# Nanobody changes against Corynebacterium holo-[acyl-carrier-protein] synthase

Target sequence: MHVGTDIVQISAFASQLDVSGSTFTRVFTERERRECAAKPSPVASLAARWAAKEAYIKAWAQSRYGSPPAHSDVDFSDIEVVADAFGRVTIALRGSLVDAAPEATSLSLSHDGDYAIAVCVVG

Starting nanobody, numbered sequentially: QVQLVESGGGLVQAGGSLRLSCAASGFIVSMGTMYWYRQAPGKEREWVAAIYRSGGSTEYADSVKGRFTISRDNAKNTVYLQMNSLKPEDTAVYYCYVRLGGSYWGQGTQVTVSA

The two are predicted to dock like this:
Amino acid sequence: MHVGTDIVQISAFASQLDVSGSTFTRVFTERERRECAAKPSPVASLAARWAAKEAYIKAWAQSRYGSPPAHSDVDFSDIEVVADAFGRVTIALRGSLVDAAPEATSLSLSHDGDYAIAVCVVG
Amino acid sequence: QVQLVESGGGLVQAGGSLRLSCAASGFIVSMGTMYWYRQAPGKEREWVAAIYRSGGSTEYADSVKGRFTISRDNAKNTVYLQMNSLKPEDTAVYYCYVRLGGSYWGQGTQVTVSA
Repeated sequence: MHVGTDIVQISAFASQLDVSGSTFTRVFTERERRECAAKPSPVASLAARWAAKEAYIKAWAQSRYGSPPAHSDVDFSDIEVVADAFGRVTIALRGSLVDAAPEATSLSLSHDGDYAIAVCVVG
Repeated sequence: QVQLVESGGGLVQAGGSLRLSCAASGFIVSMGTMYWYRQAPGKEREWVAAIYRSGGSTEYADSVKGRFTISRDNAKNTVYLQMNSLKPEDTAVYYCYVRLGGSYWGQGTQVTVSA
């Protein structure tokens, strides 16, 4: 069992989303973008999901201590954050990650002020 | 228009030190995991170090652990690679890399370590 955490400054995240010619939005699936667009604070909700993807990566990297990182070529849209009808979130792995990467067993998100945080557990 | 520009390479004697810099524009370095790679003559490009978005979390290839340190200065939007106890086998072109919806590489900086 391995834990990963990440924090995102929401204003910096918003600035990166607005960079002309950037492909940053492709780190999210259409489902992630639509679910966040319906939230009271869409940019904060997206920032929390970006934090979730990195928290997952860190937890995965901990499980591979001493080995070359497997995740440097990861398509971040394959680490999809999904919500149930009650707003509880988890990671749904997609594509090549389904067979190559550990399942997340827990995910928690929060944001306050200009910061979003995620905690992810694998294994 | 994400750009990554490496600098700080040069010629150094074995046992010496260098600090490489990777200045980013069009990309906020705190928004993605930043990597250093290197490519020696006649060899494939290999991963050297990574720094995750939160500033305390780093990883290193076994060949450089204890000798190299990756760090980040958010105010200067720059990532560094401090290379100590350099060996001739560290001779390579060093590249900065980020994956943020797309793959972005710098132009590279040459490091040459003489015996």

All structures and outcomes here come from computation, not experiment.

## Step 1: Gly26 to Asp, Tyr35 to Trp

In the binder's CDR1, the Gly26 backbone hydrogen-bonds to target Gln16, and Tyr35 rests against target Ser72. The predicted binding outlook is positive, and this variant becomes the parent, the design on which further changes are made.

Asp26 keeps the bond and reaches target Val19, while Trp35 only grazes target His71 and Ser72. Binder Met31 gains target Phe24, though Trp47 loses target Pro68 and Pro69. Added packing around CDR1 may explain the gain.

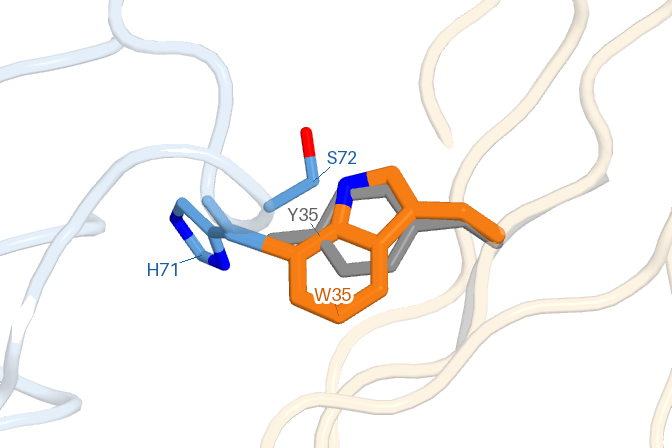
Tyr35 to Trp beside target His71 and Ser72, with the old side chain gray, the new one orange and target residues blue. The close-ups each come from a single predicted structure, whose polar contacts are dashed; only those that persist from model to model count as bonds in the text.

## Step 2: Ile28 to Phe, Trp35 to Tyr

Ile28 in CDR1 touches target Ala12 and bonds through its backbone to target Gln16; Trp35 makes only glancing contact. These changes likely make a looser binder, so the parent stays.

Phe28 trades target Ala12 for Ser15 and Gln16, and Tyr35 hydrogen-bonds to target His71. The phenyl ring may fit this helix less well than isoleucine, but either change could be responsible.

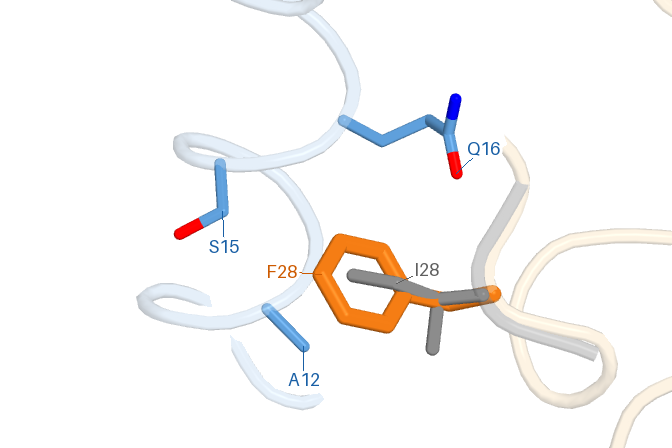
Ile28 to Phe near target Ala12, Ser15 and Gln16.

## Step 3: Arg53 to Lys, Ser54 to Gly

In CDR2, Arg53 forms a salt bridge with target Asp6 and lies against target Trp50 and Glu54. Ser54 hydrogen-bonds to target Asp6 and Lys58. Predicted affinity turns out much higher, and both changes carry forward.

Lys53 keeps the salt bridge, bonds to the backbone of target Ile7 and uses its own backbone to bond to target Lys58. Gly54 makes little contact, while binder Tyr52 gains target Ala61. The slimmer pair may let the loop settle better.

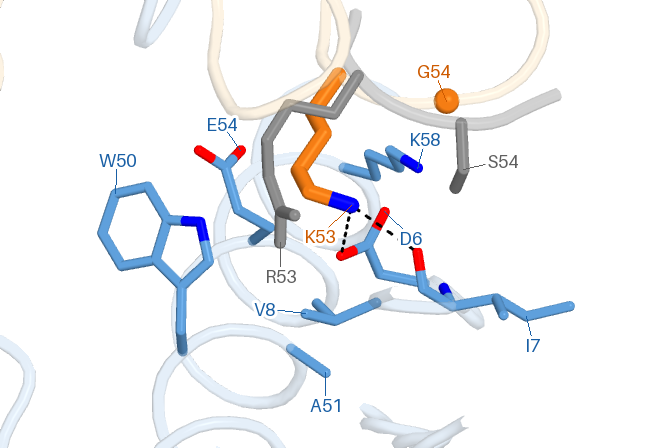
Arg53 to Lys and Ser54 to Gly among target Asp6, Ile7, Glu54 and Lys58.

## Step 4: Ala50 to Ser, Tyr97 to Trp

Ala50 in CDR2 brushes target Ala70, and Tyr97 in CDR3 brushes target Asp73. With these changes in place, the binder is predicted to fall far short of the parent.

Ser50 has no lasting contact, and Trp97 leans on target Ser72. The contacts do not explain so large a loss.

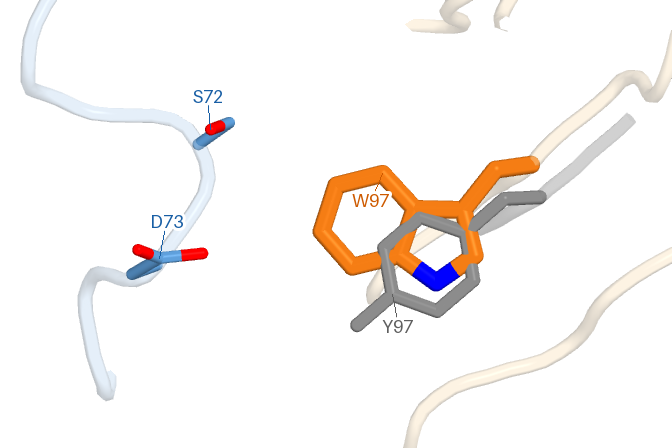
Tyr97 to Trp beside target Ser72 and Asp73.

## Step 5: Tyr97 to Glu, Leu100 to Tyr, Gly101 to Trp

In CDR3, Tyr97 and Gly101 only skim the target, whereas Leu100 contacts target Gln16 and Phe24 and makes backbone bonds to target Thr23 and Phe24. The computed effect on binding is a large decrease.

Glu97 finds no steady partner, Tyr100 bonds to target Trp50, and Trp101 spreads across target Gln16, Phe24, Val27 and Phe76. The binder shifts, and its Met31 loses a backbone bond to target Trp50. The big rings may win their contacts by displacing CDR1.

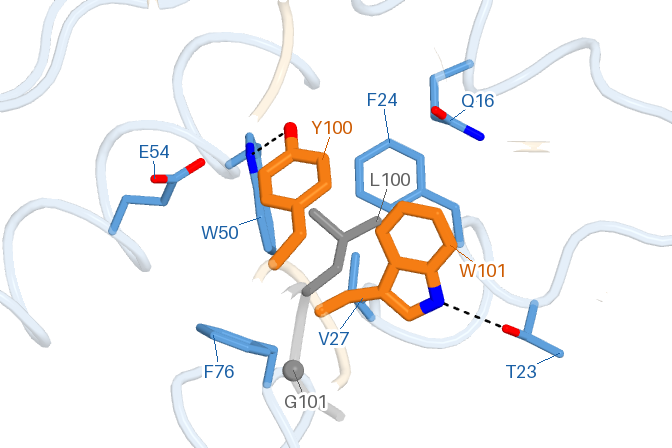
Leu100 to Tyr and Gly101 to Trp near target Phe24, Val27 and Trp50, with the parent overlaid on the new pose.

## Step 6: Met31 to Phe, Lys53 to Arg

Met31 in CDR1 nestles among target Ala12, Phe13, Gln16 and Phe24, and Lys53 pairs with target Asp6. The modelled outcome for target engagement is a large loss.

The variant cannot be placed reliably, so its contacts are unknown. A rigid ring may suit this largely nonpolar patch less well than flexible methionine.

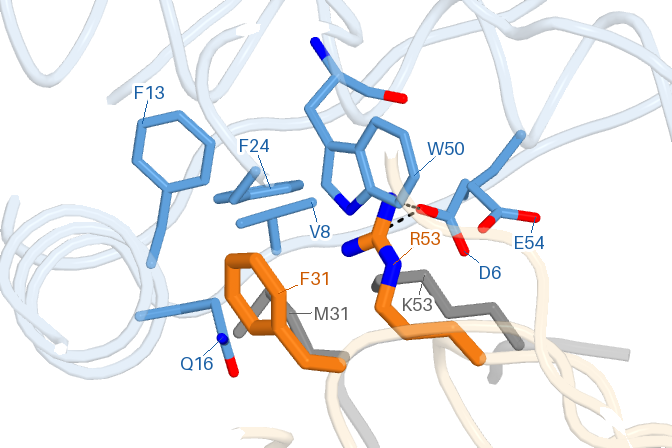
Met31 to Phe and Lys53 to Arg with target Asp6, Phe13, Phe24 and Trp50.

## Step 7: Met31 to Phe, Trp35 to Tyr, Lys53 to Arg

The same pair now comes with a change at Trp35, which in the parent touches target Ala70 and bonds to its backbone. The predicted outlook is strongly negative.

In a shifted pose, Phe31 occupies the methionine's patch but lacks the backbone bond to target Trp50. Tyr35 holds no steady contact, while Arg53 still pairs with target Asp6. The lost hydrogen bonds at binder positions 31 and 35 may contribute.

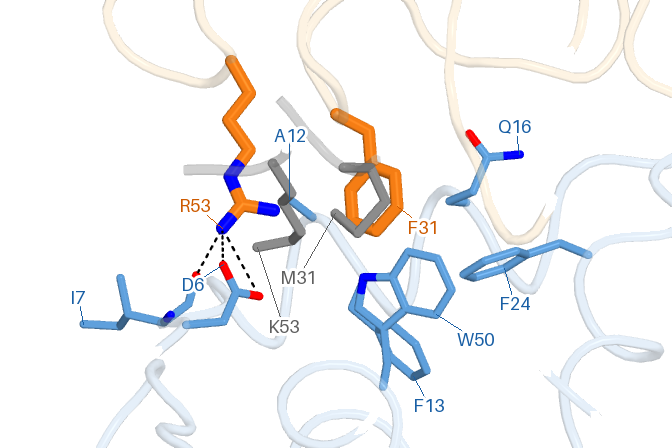
Met31 to Phe and Lys53 to Arg near target Asp6, Ile7, Phe13 and Trp50.

## Step 8: Thr33 to Met, Lys53 to Met

Thr33 in CDR1 lightly touches target Glu54, and Lys53 bonds to target Asp6, Ile7 and Lys58. The two methionines likely make the binder far looser than the parent.

Both lie against target Glu54, and Met33 also reaches target Ile57, but position 53 loses its polar bonds. Nonpolar packing seems a poor substitute in this charged region.

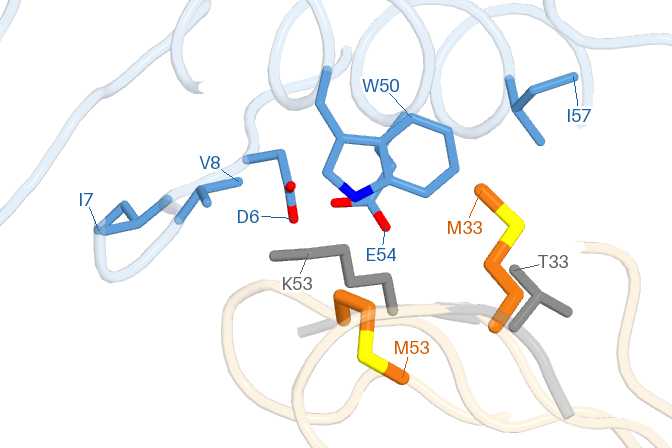
Thr33 to Met and Lys53 to Met near target Asp6, Glu54 and Ile57.

## Step 9: Ser30 to Gly, Lys53 to Arg

Ser30 in CDR1 has no regular target partner, while Lys53 holds the salt bridge to target Asp6. Computed affinity turns out much lower.

Gly30 likewise makes no steady contact and Arg53 keeps the bridge, but binder Tyr52 loses target Ile57 and Ala61. Arginine's broad head may disturb its neighbour, or glycine may loosen CDR1.

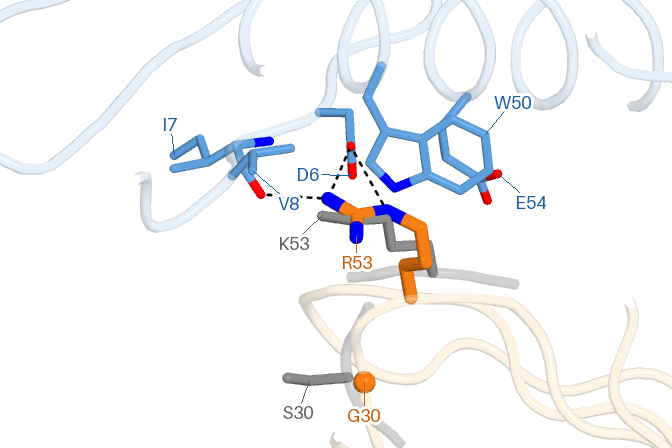
Ser30 to Gly and Lys53 to Arg with target Asp6, Trp50 and Glu54.

## Step 10: Gly32 to Lys, Thr33 to Arg, Gly101 to Gln

Gly32 in CDR1 skims target Trp50 and Glu54, Thr33 skims the same glutamate, and Gly101 sits at the edge of target Thr23, Arg26 and Val27. With these changes, the binder is expected to underperform the parent by a wide margin.

No dependable pose emerges. Positive charges near target Glu54 look complementary, but there may be too little room for long side chains.

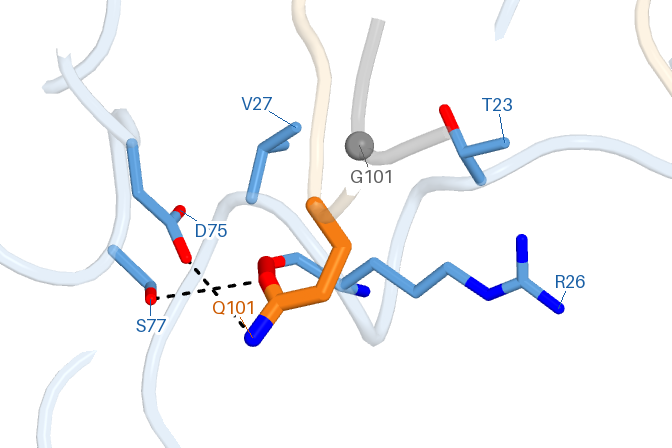
Gly101 to Gln near target Thr23, Arg26 and Val27.

## Step 11: Gly32 to Asp, Thr33 to Met, Gly101 to Asp

The same three lightly contacting binder residues now become two acids and a methionine. The predicted effect on binding is a steep decrease.

The placement is again uncertain. Losses with either charge at position 32 suggest that the small size or backbone freedom of one or both glycines matters, though neither is changed alone.

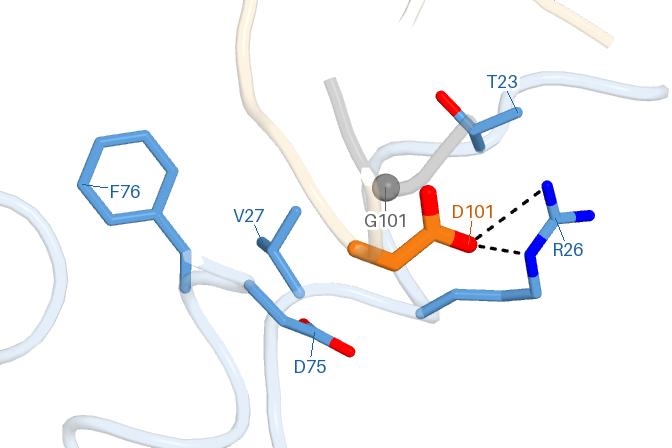
Gly101 to Asp near target Thr23, Arg26 and Asp75.

## Step 12: Phe27 to Tyr, Tyr52 to Arg, Glu59 to Met

Phe27 in CDR1 grazes target Gln16. In CDR2, Tyr52 lies on target Ile57, Ala61 and Ala70, bonding to the last one's backbone, and Glu59 brushes target Ala61, Pro68 and Ala70. The expected result for engagement is a heavy loss.

The binder moves: Tyr27 meets target Phe24 and Val27, while Arg52 and Met59 have no stable contacts. Replacing the ring at 52 with a charge beside a nonpolar surface is a plausible cause.

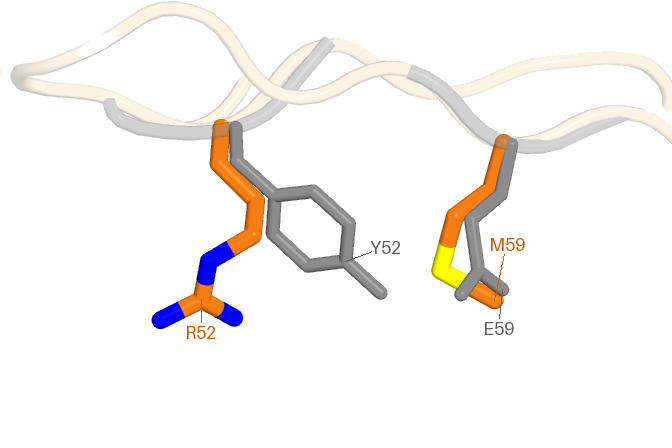
Tyr52 to Arg and Glu59 to Met, with the parent overlaid on the new pose and no target residue near enough to draw.

## Step 13: Thr33 to Tyr, Arg99 to Tyr, Gly102 to Ser

Thr33 sits by target Glu54. In CDR3, Arg99 forms a salt bridge with target Asp73 and bonds to the backbone of target Ser72 and Val74, while the Gly102 backbone bonds to target Thr23. The modelled binding outlook is sharply negative.

Both tyrosines reach target Phe76, Tyr33 bonds to target Glu54, and Ser102 bonds to target Thr23. These gains probably cannot offset losing the arginine's polar bonds and binder Lys53's bond to target Ile7.

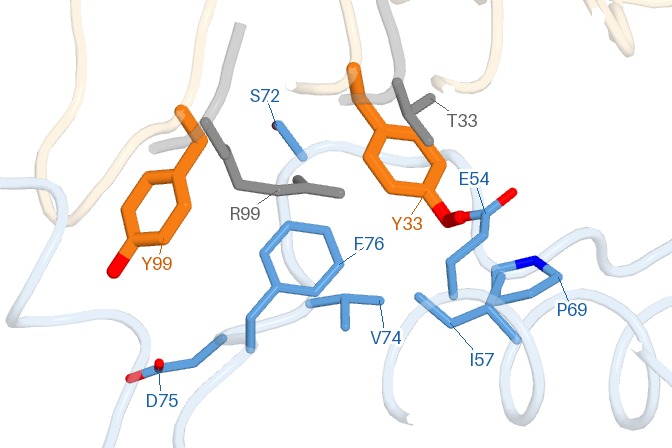
Thr33 to Tyr and Arg99 to Tyr around target Glu54, Val74 and Phe76.

## Step 14: Asp26 to Gly, Phe27 to Trp, Lys53 to Thr

Asp26 contacts target Gln16 and Val19, Phe27 just reaches target Gln16, and Lys53 bonds to target Asp6, Ile7 and Lys58. These changes likely make a tighter binder, which becomes the parent.

Gly26 keeps the backbone bond to target Gln16, and Trp27 settles on target Gln16 and Phe24. Thr53 hydrogen-bonds to target Asp6 and Lys58, so a salt bridge appears dispensable here. The gain may come from the larger ring, from a hydroxyl that can both donate and accept bonds, or from the combination.

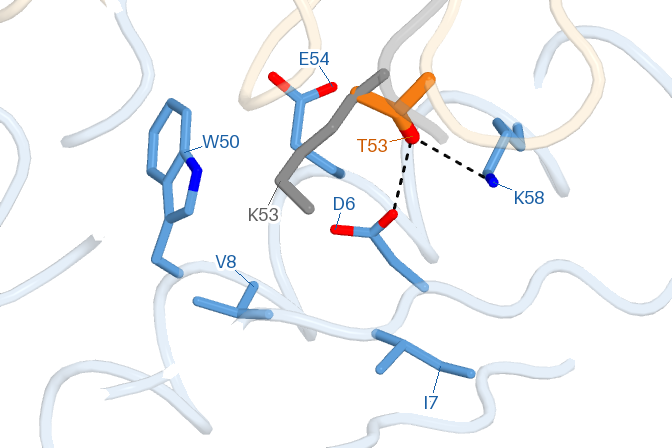
Lys53 to Thr among target Asp6, Glu54 and Lys58.

## Step 15: Gly32 to Pro, Thr53 to Ile

Gly32 lies close to target Trp50 and Glu54, and Thr53 links target Asp6 and Lys58. Predicted affinity turns out far lower than the new parent's.

The model gives no trustworthy pose. Isoleucine lacks threonine's hydroxyl and proline restricts the backbone, and either could be costly.

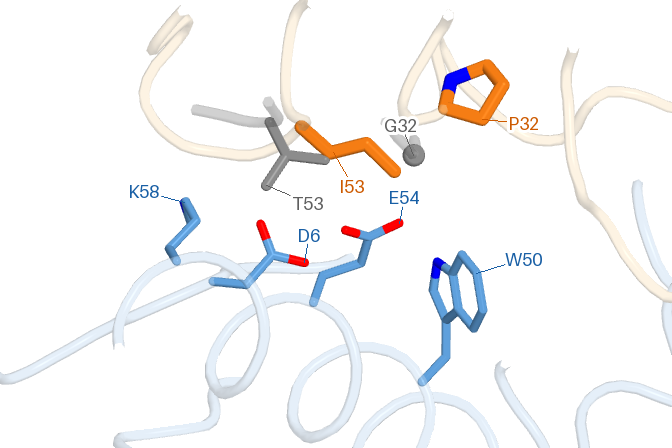
Gly32 to Pro and Thr53 to Ile, overlaid on the parent's pose near target Asp6, Trp50, Glu54 and Lys58.

## Step 16: Gly26 to Phe, Tyr104 to Phe

The Gly26 backbone bonds to target Gln16, and Tyr104 in CDR3 hydrogen-bonds to both side chain and backbone of target Thr23. With two phenylalanines in place, the binder is predicted to trail the parent badly.

Its position on the target is unresolved. Removing the tyrosine hydroxyl probably breaks those bonds, and position 26, which accepts aspartate, may not accommodate a ring.

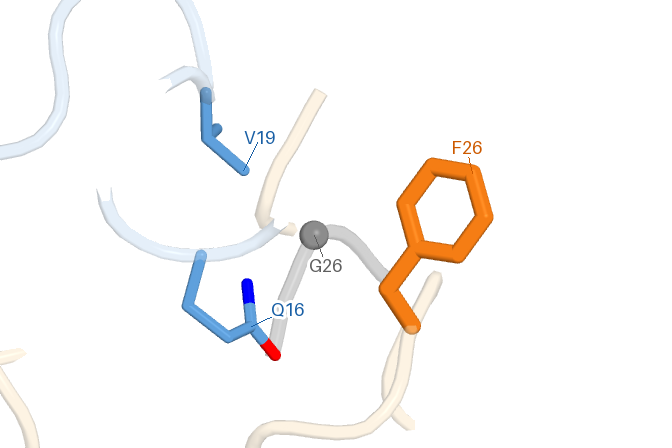
Gly26 to Phe, overlaid on the parent's pose beside target Gln16 and Val19.

## Step 17: Met31 to Lys, Glu59 to His, Gly102 to Met

Met31 contacts target Ala12, Phe13 and Gln16, Glu59 rests on target Pro68 and Ala70, and Gly102 bonds to target Thr23. Computed binding shows a large decrease.

No reliable complex is available to explain it. Burying a lysine charge in the methionine's patch is one possible penalty.

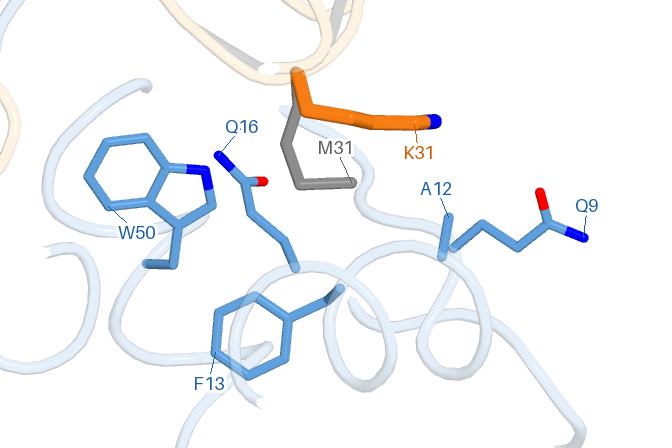
Met31 to Lys near target Ala12, Phe13, Gln16 and Trp50.

## Step 18: Gly54 to Pro, Leu100 to Thr

Gly54 grazes target Asp6 and Lys58, while Leu100 presses on target Phe24. The predicted outcome for engagement is a loss, and the parent stays.

Pro54 makes a backbone bond to target Lys58. Thr100 keeps the backbone bonds to target Thr23 and Phe24 but gives up the packing, and binder Trp35 loses target Ala70. Reduced nonpolar contact may account for the decline.

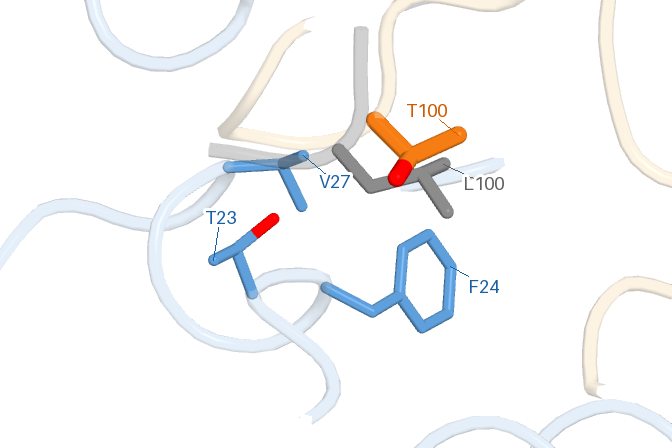
Leu100 to Thr beside target Thr23, Phe24 and Val27.

## Final design: Phe27 to Trp, Tyr35 to Trp, Arg53 to Thr, Ser54 to Gly

The best design comes from step 14. It has a confidently modelled interface and is predicted to bind far better than the start.

Final sequence: QVQLVESGGGLVQAGGSLRLSCAASGWIVSMGTMWWYRQAPGKEREWVAAIYTGGGSTEYADSVKGRFTISRDNAKNTVYLQMNSLKPEDTAVYYCYVRLGGSYWGQGTQVTVSA

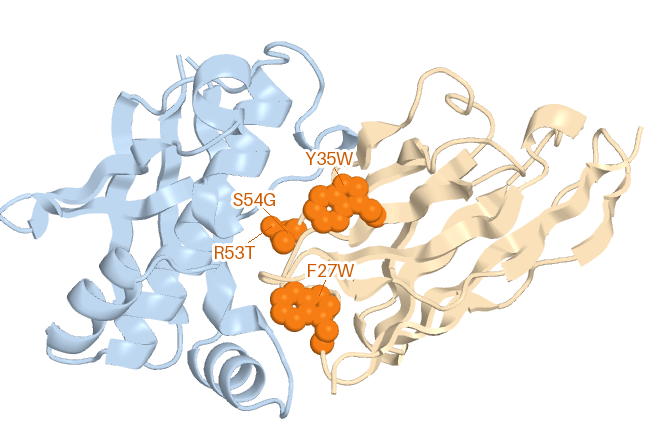
The final complex, with the target pale blue, the binder pale orange and side chains that differ from the start as orange spheres.

## What the target wants

Changes come in groups, so individual preferences are inferences. In CDR1, the predictions favor hydrophobic Trp27, Ile28 and Met31 against the target patch formed by Ala12, Phe13, Gln16 and Phe24. Around target Ala70, they favor aromatics that also donate hydrogen bonds: binder Trp35, Trp47 and Tyr52. Between target Asp6 and Lys58, they favor a compact polar residue such as binder Thr53, followed by Gly54.

In CDR3, they favor positively charged Arg99 against target Asp73 and Asp75, aliphatic Leu100 on target Phe24, and hydrogen bonds from Gly102 and Tyr104 to target Thr23.

The predictions disfavor designs with nonpolar residues or a return to arginine at binder position 53, a ring or charge at 31, large side chains at 33, or replacements for Gly32 and Gly101. Extra contacts from bulky residues tend not to help when they shift the pose or cost existing polar bonds.